Student: The target is a MerR-family DNA-binding transcriptional regulator from Micromonosporaceae.

Target sequence: MDISTEERGLSVGEAAARVGLTTYTLRWYEQEGLVAPVGRDSAGRRRYTESDVNWLVLLTRLRRTGMPVRDMRRYAELARLGDRTLGARRALFEAHRARVLARMAELTEDLEVLDHKIDIYRRAEEEQA

Starting minibinder: MSIPEEILEKAKKVFEEEMKELNEEKKVVRELIEIAEEEVDKTGSETIRRILKLLEAIEGVILDKQMKLLEILDELVKIVKEAQ

The two are predicted to dock like this:
Amino acid sequence: MDISTEERGLSVGEAAARVGLTTYTLRWYEQEGLVAPVGRDSAGRRRYTESDVNWLVLLTRLRRTGMPVRDMRRYAELARLGDRTLGARRALFEAHRARVLARMAELTEDLEVLDHKIDIYRRAEEEQA
Amino acid sequence: MSIPEEILEKAKKVFEEEMKELNEEKKVVRELIEIAEEEVDKTGSETIRRILKLLEAIEGVILDKQMKLLEILDELVKIVKEAQ
Repeated sequence: MDISTEERGLSVGEAAARVGLTTYTLRWYEQEGLVAPVGRDSAGRRRYTESDVNWLVLLTRLRRTGMPVRDMRRYAELARLGDRTLGARRALFEAHRARVLARMAELTEDLEVLDHKIDIYRRAEEEQA
Repeated sequence: MSIPEEILEKAKKVFEEEMKELNEEKKVVRELIEIAEEEVDKTGSETIRRILKLLEAIEGVILDKQMKLLEILDELVKIVKEAQ
């Protein structure tokens, strides 16, 4: 029988340190259904697997894209149901991609306003010379 | 205790108070959502269905606020640890 450190898992503190989060954040993730209930050892202590850690990393990446928490929660719910939800999970990411693109278009318009104002003041400074 | 550690400890208190208040608000909103869901199931009311969508939007705002507070605390802890 081959037992590795990876199979023993990580404590909540070790998992938090690994992904750069606080234990408060990991507890909140469990509370809100962003992570599946974490496995426990024979003493009842939480043991985070490498799969759990990889999931946490994915959540942080999704949040960087501006994904709302309720959509992240929906994604986690679908993922726990297995392969029957592949289409629904793809559709969820496609919808979010569209929201990101719409936000990019808004930012482009915002830059046009800023560029105009910057040009106004640049010209005004040149006229004071 | 250093000034960064003192600031962190006071910020944690503010954070904990805010998270507690947001949890209470979230509980109230969830109860309203359940009431609205039952009424939609019972009556099919389009007015209640529109209200339900707004209640769900309120819950979403609360969740995003909680996530933002957590992200700020996570970053503050990193900065204080790096200063040590």

All structures and outcomes here are computed predictions, not laboratory measurements.

Binder Met19, in helix 1, only grazes the target's Tyr24 and Trp28. What does p.Met19Ile do?

Tutor: The variant scores level with the parent sequence, meaning the best design so far, and is set aside. Ile19 rests against target Tyr24, so another nonpolar side chain seems acceptable here.

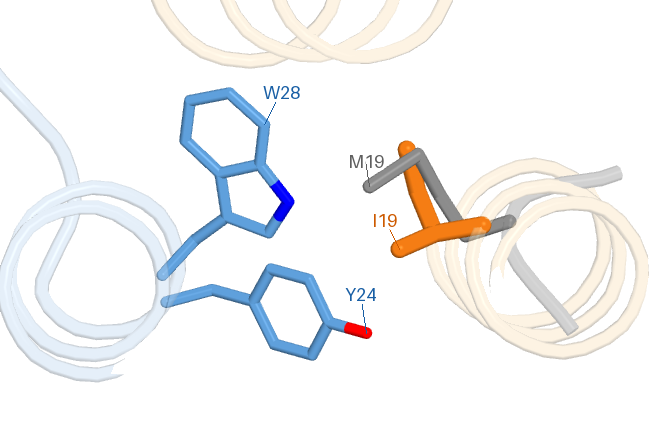
The p.Met19Ile edit beside target Tyr24 and Trp28, with the old side chain gray, the new one orange and target residues blue. Here and below, any dashes link polar atoms that lie close in one sampled model; the text goes by what most predictions agree on, which may be fewer bonds.

Student: What about p.Met19Lys, beside the same two rings?

Tutor: That scores far below the parent sequence. No reliable bound arrangement is predicted, so there are no contacts to interpret. A positive charge may be poorly tolerated in this position.

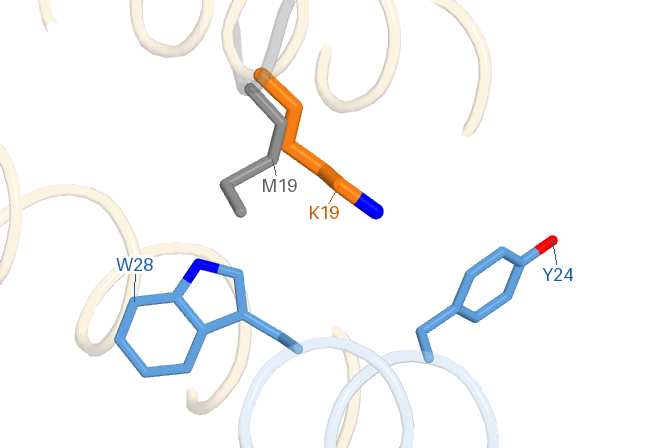
The p.Met19Lys edit with target Tyr24 and Trp28.

Student: In helix 2, binder Leu70 lies against target Tyr24, Thr25 and Trp28. How does p.Leu70Ala fare?

Tutor: About the same, and leucine stays. Ala70 just brushes target Thr25, while binder Met19 settles against target Tyr24 and binder Arg30 pairs with target Glu32. Those gains may offset the lost packing.

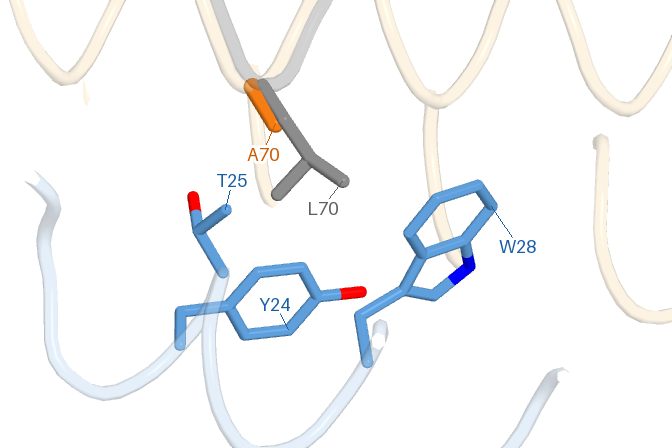
The p.Leu70Ala edit with target Tyr24, Thr25 and Trp28.

Student: Binder Met67 nestles among target Trp28, Tyr29, Arg63, Val69 and Met72. What if it changes along with Leu70, in p.Met67Gln + p.Leu70Ser?

Tutor: The pair scores far below the parent sequence, and the binder cannot be placed with confidence. Burying polar groups on a largely nonpolar patch is probably costly, though neither edit can be blamed alone.

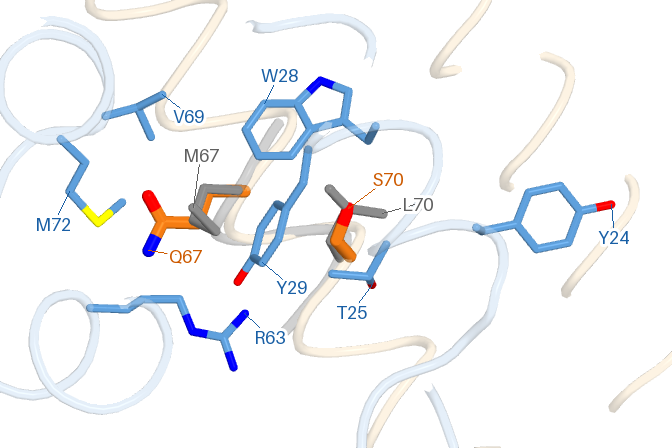
The p.Met67Gln + p.Leu70Ser edits with target Tyr24, Thr25, Trp28, Tyr29, Arg63, Val69 and Met72.

Student: Binder Asn23 hardly reaches target Gln31, while binder Gln66 leans on target Trp28 and hydrogen-bonds to it. What comes of p.Asn23His + p.Gln66Asn?

Tutor: No real change, so neither is kept. His23 hydrogen-bonds to target Gln31, and Asn66 preserves both interactions with target Trp28. The shorter amide apparently does the same job.

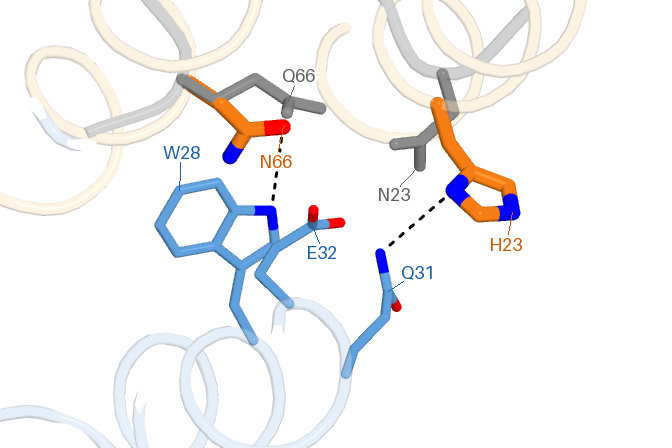
The p.Asn23His + p.Gln66Asn edits with target Trp28, Gln31 and Glu32.

Student: And p.Asn23Lys alone, at that spot near target Gln31?

Tutor: It scores far below the parent sequence, with no dependable complex to explain why. Since histidine is tolerated in the previous variant, lysine's full positive charge or greater reach may be the trouble.

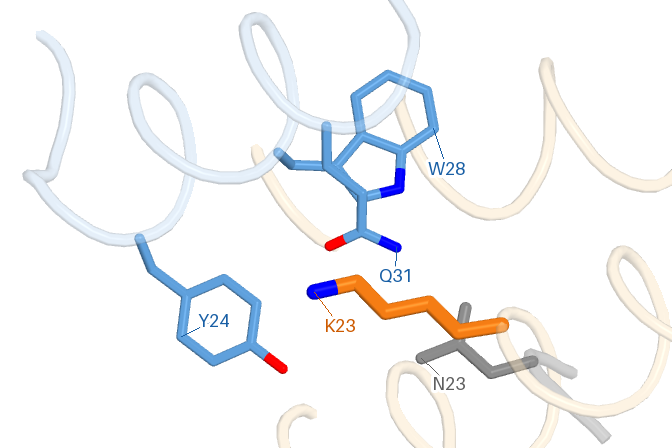
The p.Asn23Lys variant laid onto the parent sequence's pose, with target Tyr24, Trp28 and Gln31.

Student: Binder Asp74 touches target Leu21 and Thr22, and hydrogen-bonds to the target's Thr22 backbone and Thr22 and Thr25 side chains. What happens with p.Asp74His?

Tutor: This one scores below the parent sequence. His74 still touches target Thr22, but those hydrogen bonds vanish. A small carboxylate can accept several at once, which the ring probably cannot imitate.

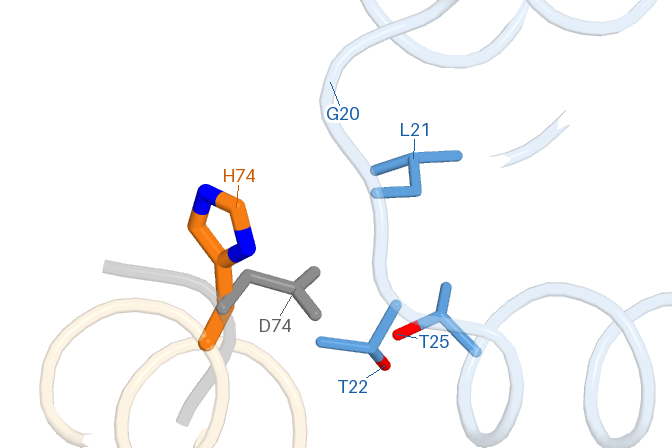
The p.Asp74His edit with target Gly20, Leu21, Thr22 and Thr25.

Student: Binder Phe15 contacts target Tyr24. Binder Asp64 forms a salt bridge with target Arg63 and a hydrogen bond to the target's Val69 backbone. How about p.Phe15Met + p.Asp64Asn?

Tutor: It roughly ties with the parent sequence, which stands. Met15 has no lasting target contact, and Asn64 keeps only the backbone bond. Binder Met19 now lies against target Tyr24 and Trp28, perhaps compensating.

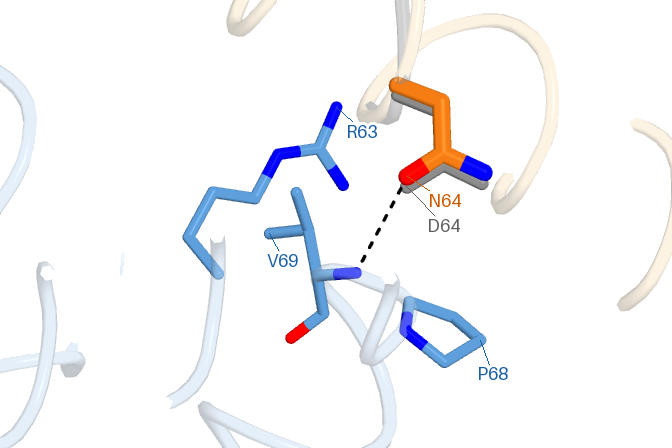
The p.Asp64Asn edit with target Arg63, Pro68 and Val69.

Student: What does p.Asp64Glu do at that same link to target Arg63 and Val69?

Tutor: It scores above the parent sequence and replaces it. Glu64 keeps both interactions, while binder Glu16, Arg30 and Leu63 gain contacts with target Tyr24, Glu32 and Trp28, respectively. The extra methylene may let the helices settle more comfortably without breaking the salt bridge.

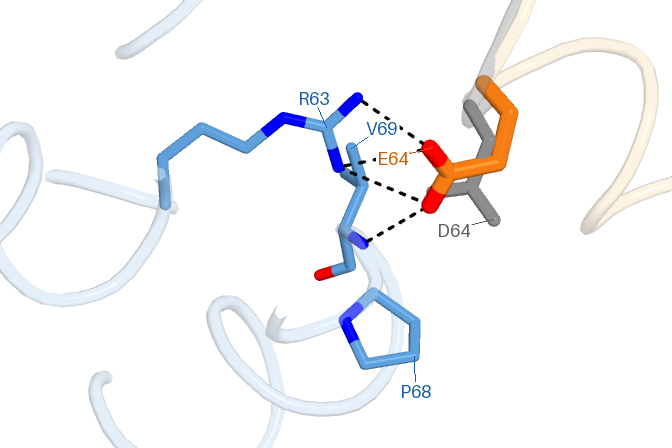
The p.Asp64Glu edit with target Arg63, Pro68 and Val69.

Student: Binder Leu73 sits against target Tyr24. Where does p.Leu73Tyr land?

Tutor: Above the parent sequence, so Tyr73 is carried forward with Glu64. It lies on target Thr22, while binder Met19 takes over from binder Glu16 at target Tyr24, and binder Glu59 pairs with target Arg70. The broad ring may cover the target's loop better.

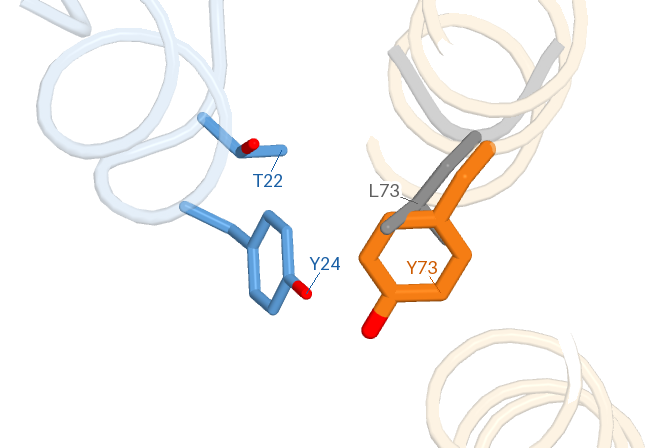
The p.Leu73Tyr edit with target Thr22 and Tyr24.

Student: Binder Glu64 holds target Arg63 and Val69, and binder Gln66 bonds to target Trp28. What about p.Glu64Asn + p.Gln66Lys?

Tutor: Together they score far below the parent sequence. Asn64 trades the salt bridge to target Arg63 for a hydrogen bond. Lys66 pairs with target Glu32 but loses the hydrogen bond to target Trp28. Binder Arg30 and Glu59 also lose their bridges to target Glu32 and Arg73. A disturbed charge network is a plausible cause, with each edit's share unclear.

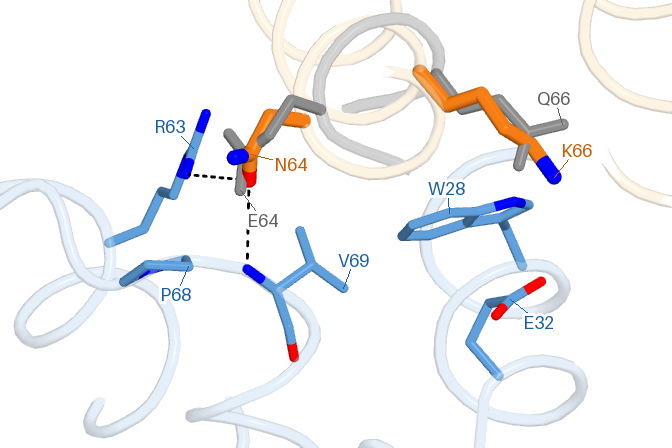
The p.Glu64Asn + p.Gln66Lys edits with target Trp28, Glu32, Arg63 and Val69.

Student: Neither Lys12 nor Leu54 of the binder consistently touches the target. What does p.Lys12Glu + p.Leu54Ala give?

Tutor: A variant that scores above the parent sequence, so both edits are kept. Neither new residue makes a steady target contact, so the contacts do not explain the gain.

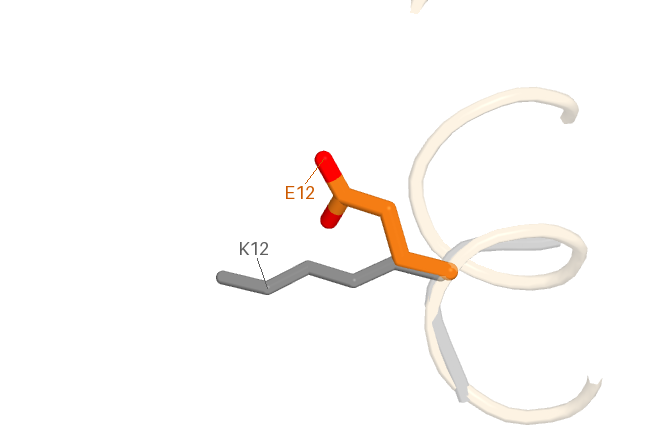
The p.Lys12Glu edit, with no target residue near enough to draw.

Student: Binder Leu63 fits against target Trp28, Glu32, Val69 and Arg70, and binder Tyr73 against target Thr22. How does p.Leu63Phe + p.Tyr73Leu compare?

Tutor: It scores below the parent sequence. Phe63 touches target Arg73 instead of Arg70, Leu73 returns to target Tyr24, and binder Arg30 and Glu59 lose bridges to target Glu32 and Arg70. Undoing the helpful tyrosine could account for the drop, so phenylalanine's effect is uncertain.

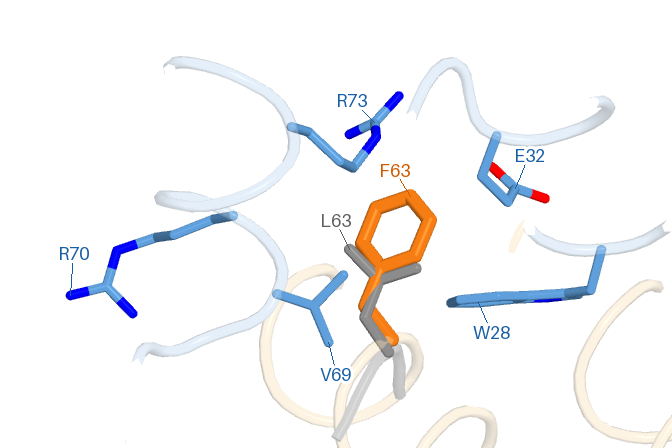
The p.Leu63Phe edit with target Trp28, Glu32, Val69, Arg70 and Arg73.

Student: Binder Arg30 pairs with target Glu32 but sits near the similarly charged target Arg73. What if it changes along with Leu63, in p.Arg30Gln + p.Leu63Val?

Tutor: The result falls below the parent sequence. Gln30 has no stable target contact, and Val63 reaches only target Val69. Losing the bridge and the packing probably outweighs any relief from repulsion.

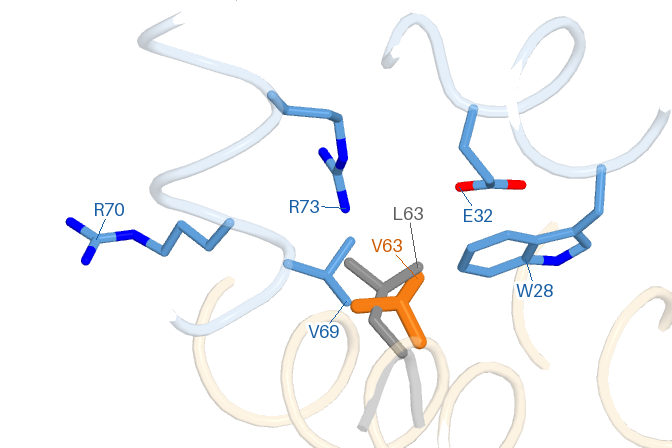
The p.Leu63Val edit with target Trp28, Glu32, Val69, Arg70 and Arg73.

Student: Binder Glu18 makes no regular contact with the target. And p.Glu18Lys?

Tutor: It scores on a par with the parent sequence and is dropped. Lys18 also stays clear of the target, which may be why reversing the charge matters little.

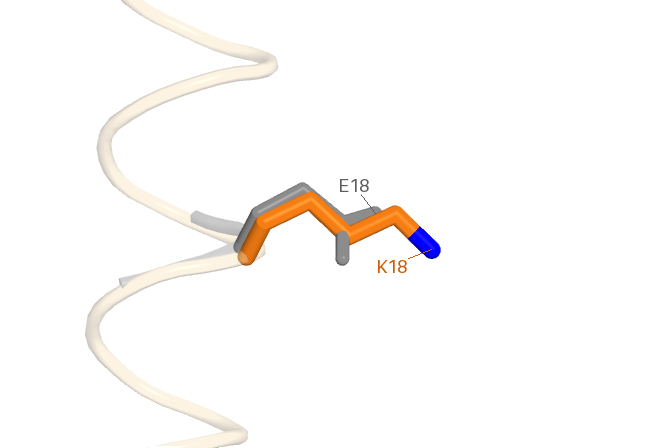
The p.Glu18Lys edit, with no target residue near enough to draw.

Student: Binder Phe15 rests on target Tyr24, and binder Glu56 skims target Arg70. What follows from p.Phe15Ile + p.Glu56Lys?

Tutor: A near tie, and the parent sequence stays. Ile15 loses its hold on target Tyr24, while Lys56 makes a backbone hydrogen bond with target Arg70. Binder Met19 and Met67 gain packing against target Trp28, but binder Glu59 and Leu63 let go of target Arg70. Gains and losses seem to cancel.

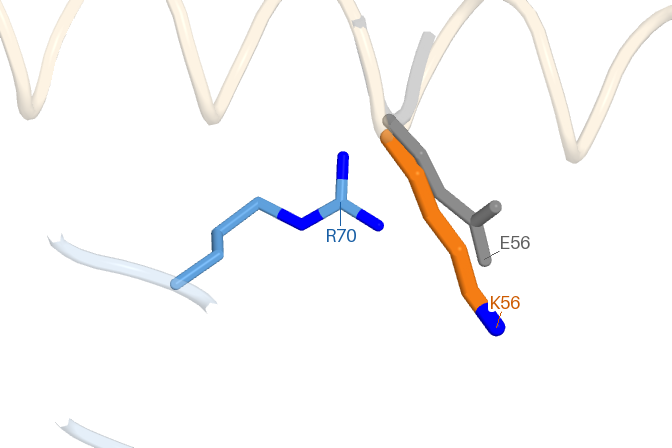
The p.Glu56Lys edit with target Arg70.

Student: How does p.Phe15Glu do at that same contact with target Tyr24?

Tutor: It scores below the parent sequence, although Glu15 still touches that ring. Variants with methionine or isoleucine lose the contact without penalty, so the cost likely comes from putting a charge in a nonpolar spot.

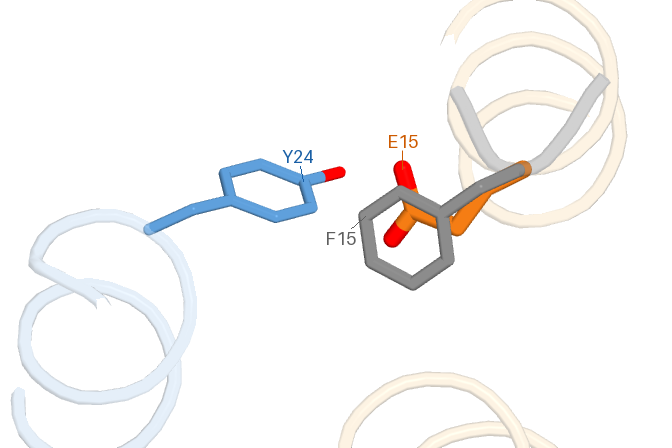
The p.Phe15Glu edit with target Tyr24.

Student: Binder Met19 now lies on target Tyr24, and binder Arg30 bridges to target Glu32. What about p.Met19His + p.Arg30Lys?

Tutor: That pair scores below the parent sequence. His19 touches target Tyr24 and Trp28, and Lys30 keeps the bridge, so the contacts offer no clear cause. Histidine's polarity might contribute.

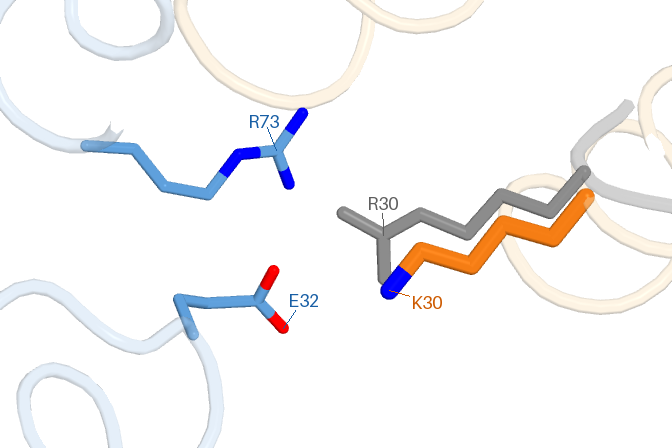
The p.Arg30Lys edit with target Glu32 and Arg73.

Student: With binder Met19 on target Tyr24, and binder Glu64 holding target Arg63 and Val69, what does p.Met19Arg + p.Glu64Trp do?

Tutor: It scores far below the parent sequence. Arg19 still meets target Tyr24, but Trp64 makes no lasting contact, and binder Glu59 loses its bridges to target Arg70 and Arg73. Both the missing acid at 64 and the positive charge at 19 may hurt.

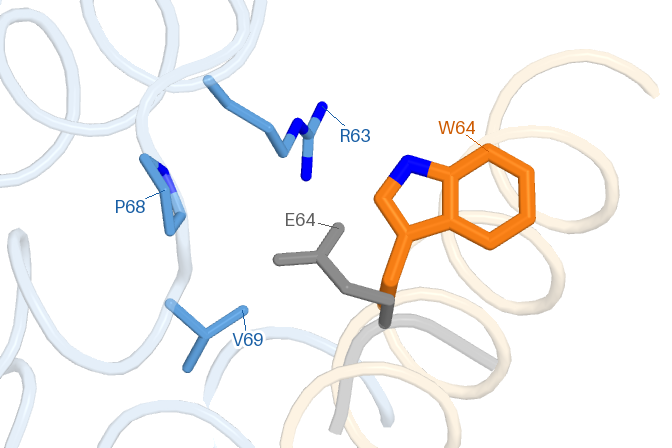
The p.Glu64Trp edit with target Arg63, Pro68 and Val69.

Student: Which design is best overall?

Tutor: The one carrying p.Lys12Glu + p.Leu54Ala + p.Asp64Glu + p.Leu73Tyr. It scores far above the starting design, and its interface is predicted with confidence.

Final sequence: MSIPEEILEKAEKVFEEEMKELNEEKKVVRELIEIAEEEVDKTGSETIRRILKALEAIEGVILEKQMKLLEIYDELVKIVKEAQ

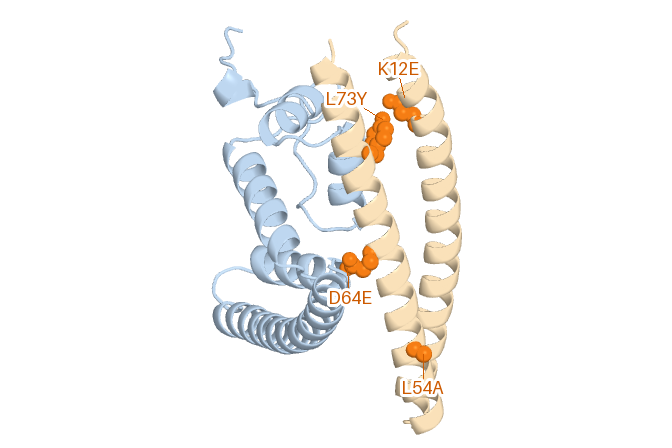
The whole final complex, with the target pale blue, the binder pale orange and side chains that differ from the start as orange spheres.

Student: What does this target want from a binder?

Tutor: The predictions favor a nonpolar stripe on helix 2, bordered by acids. Binder Leu63, Met67 and Leu70 cover the target's Tyr24, Trp28, Tyr29 and Val69, although position 70 tolerates alanine. Binder Glu59, Glu64 and Glu71 meet the target's arginines, with glutamate preferred over aspartate at 64. Around target Thr22, the favored binder residues are Asp74 for hydrogen bonding and Tyr73 for packing, while an amide at binder position 66 suits target Trp28.

On helix 1, the predictions favor nonpolar residues at 15 and 19 beside target Tyr24, with binder Lys26 and Arg30 facing target Glu32. They argue against glutamate at binder position 15, lysine at 19 or 23, and histidine at 74. On the evidence of paired edits only, they also discourage making 67 and 70 both polar, shrinking 63 while removing the charge at 30, and giving up the acid at 64 while adding a positive charge at 19 or 66.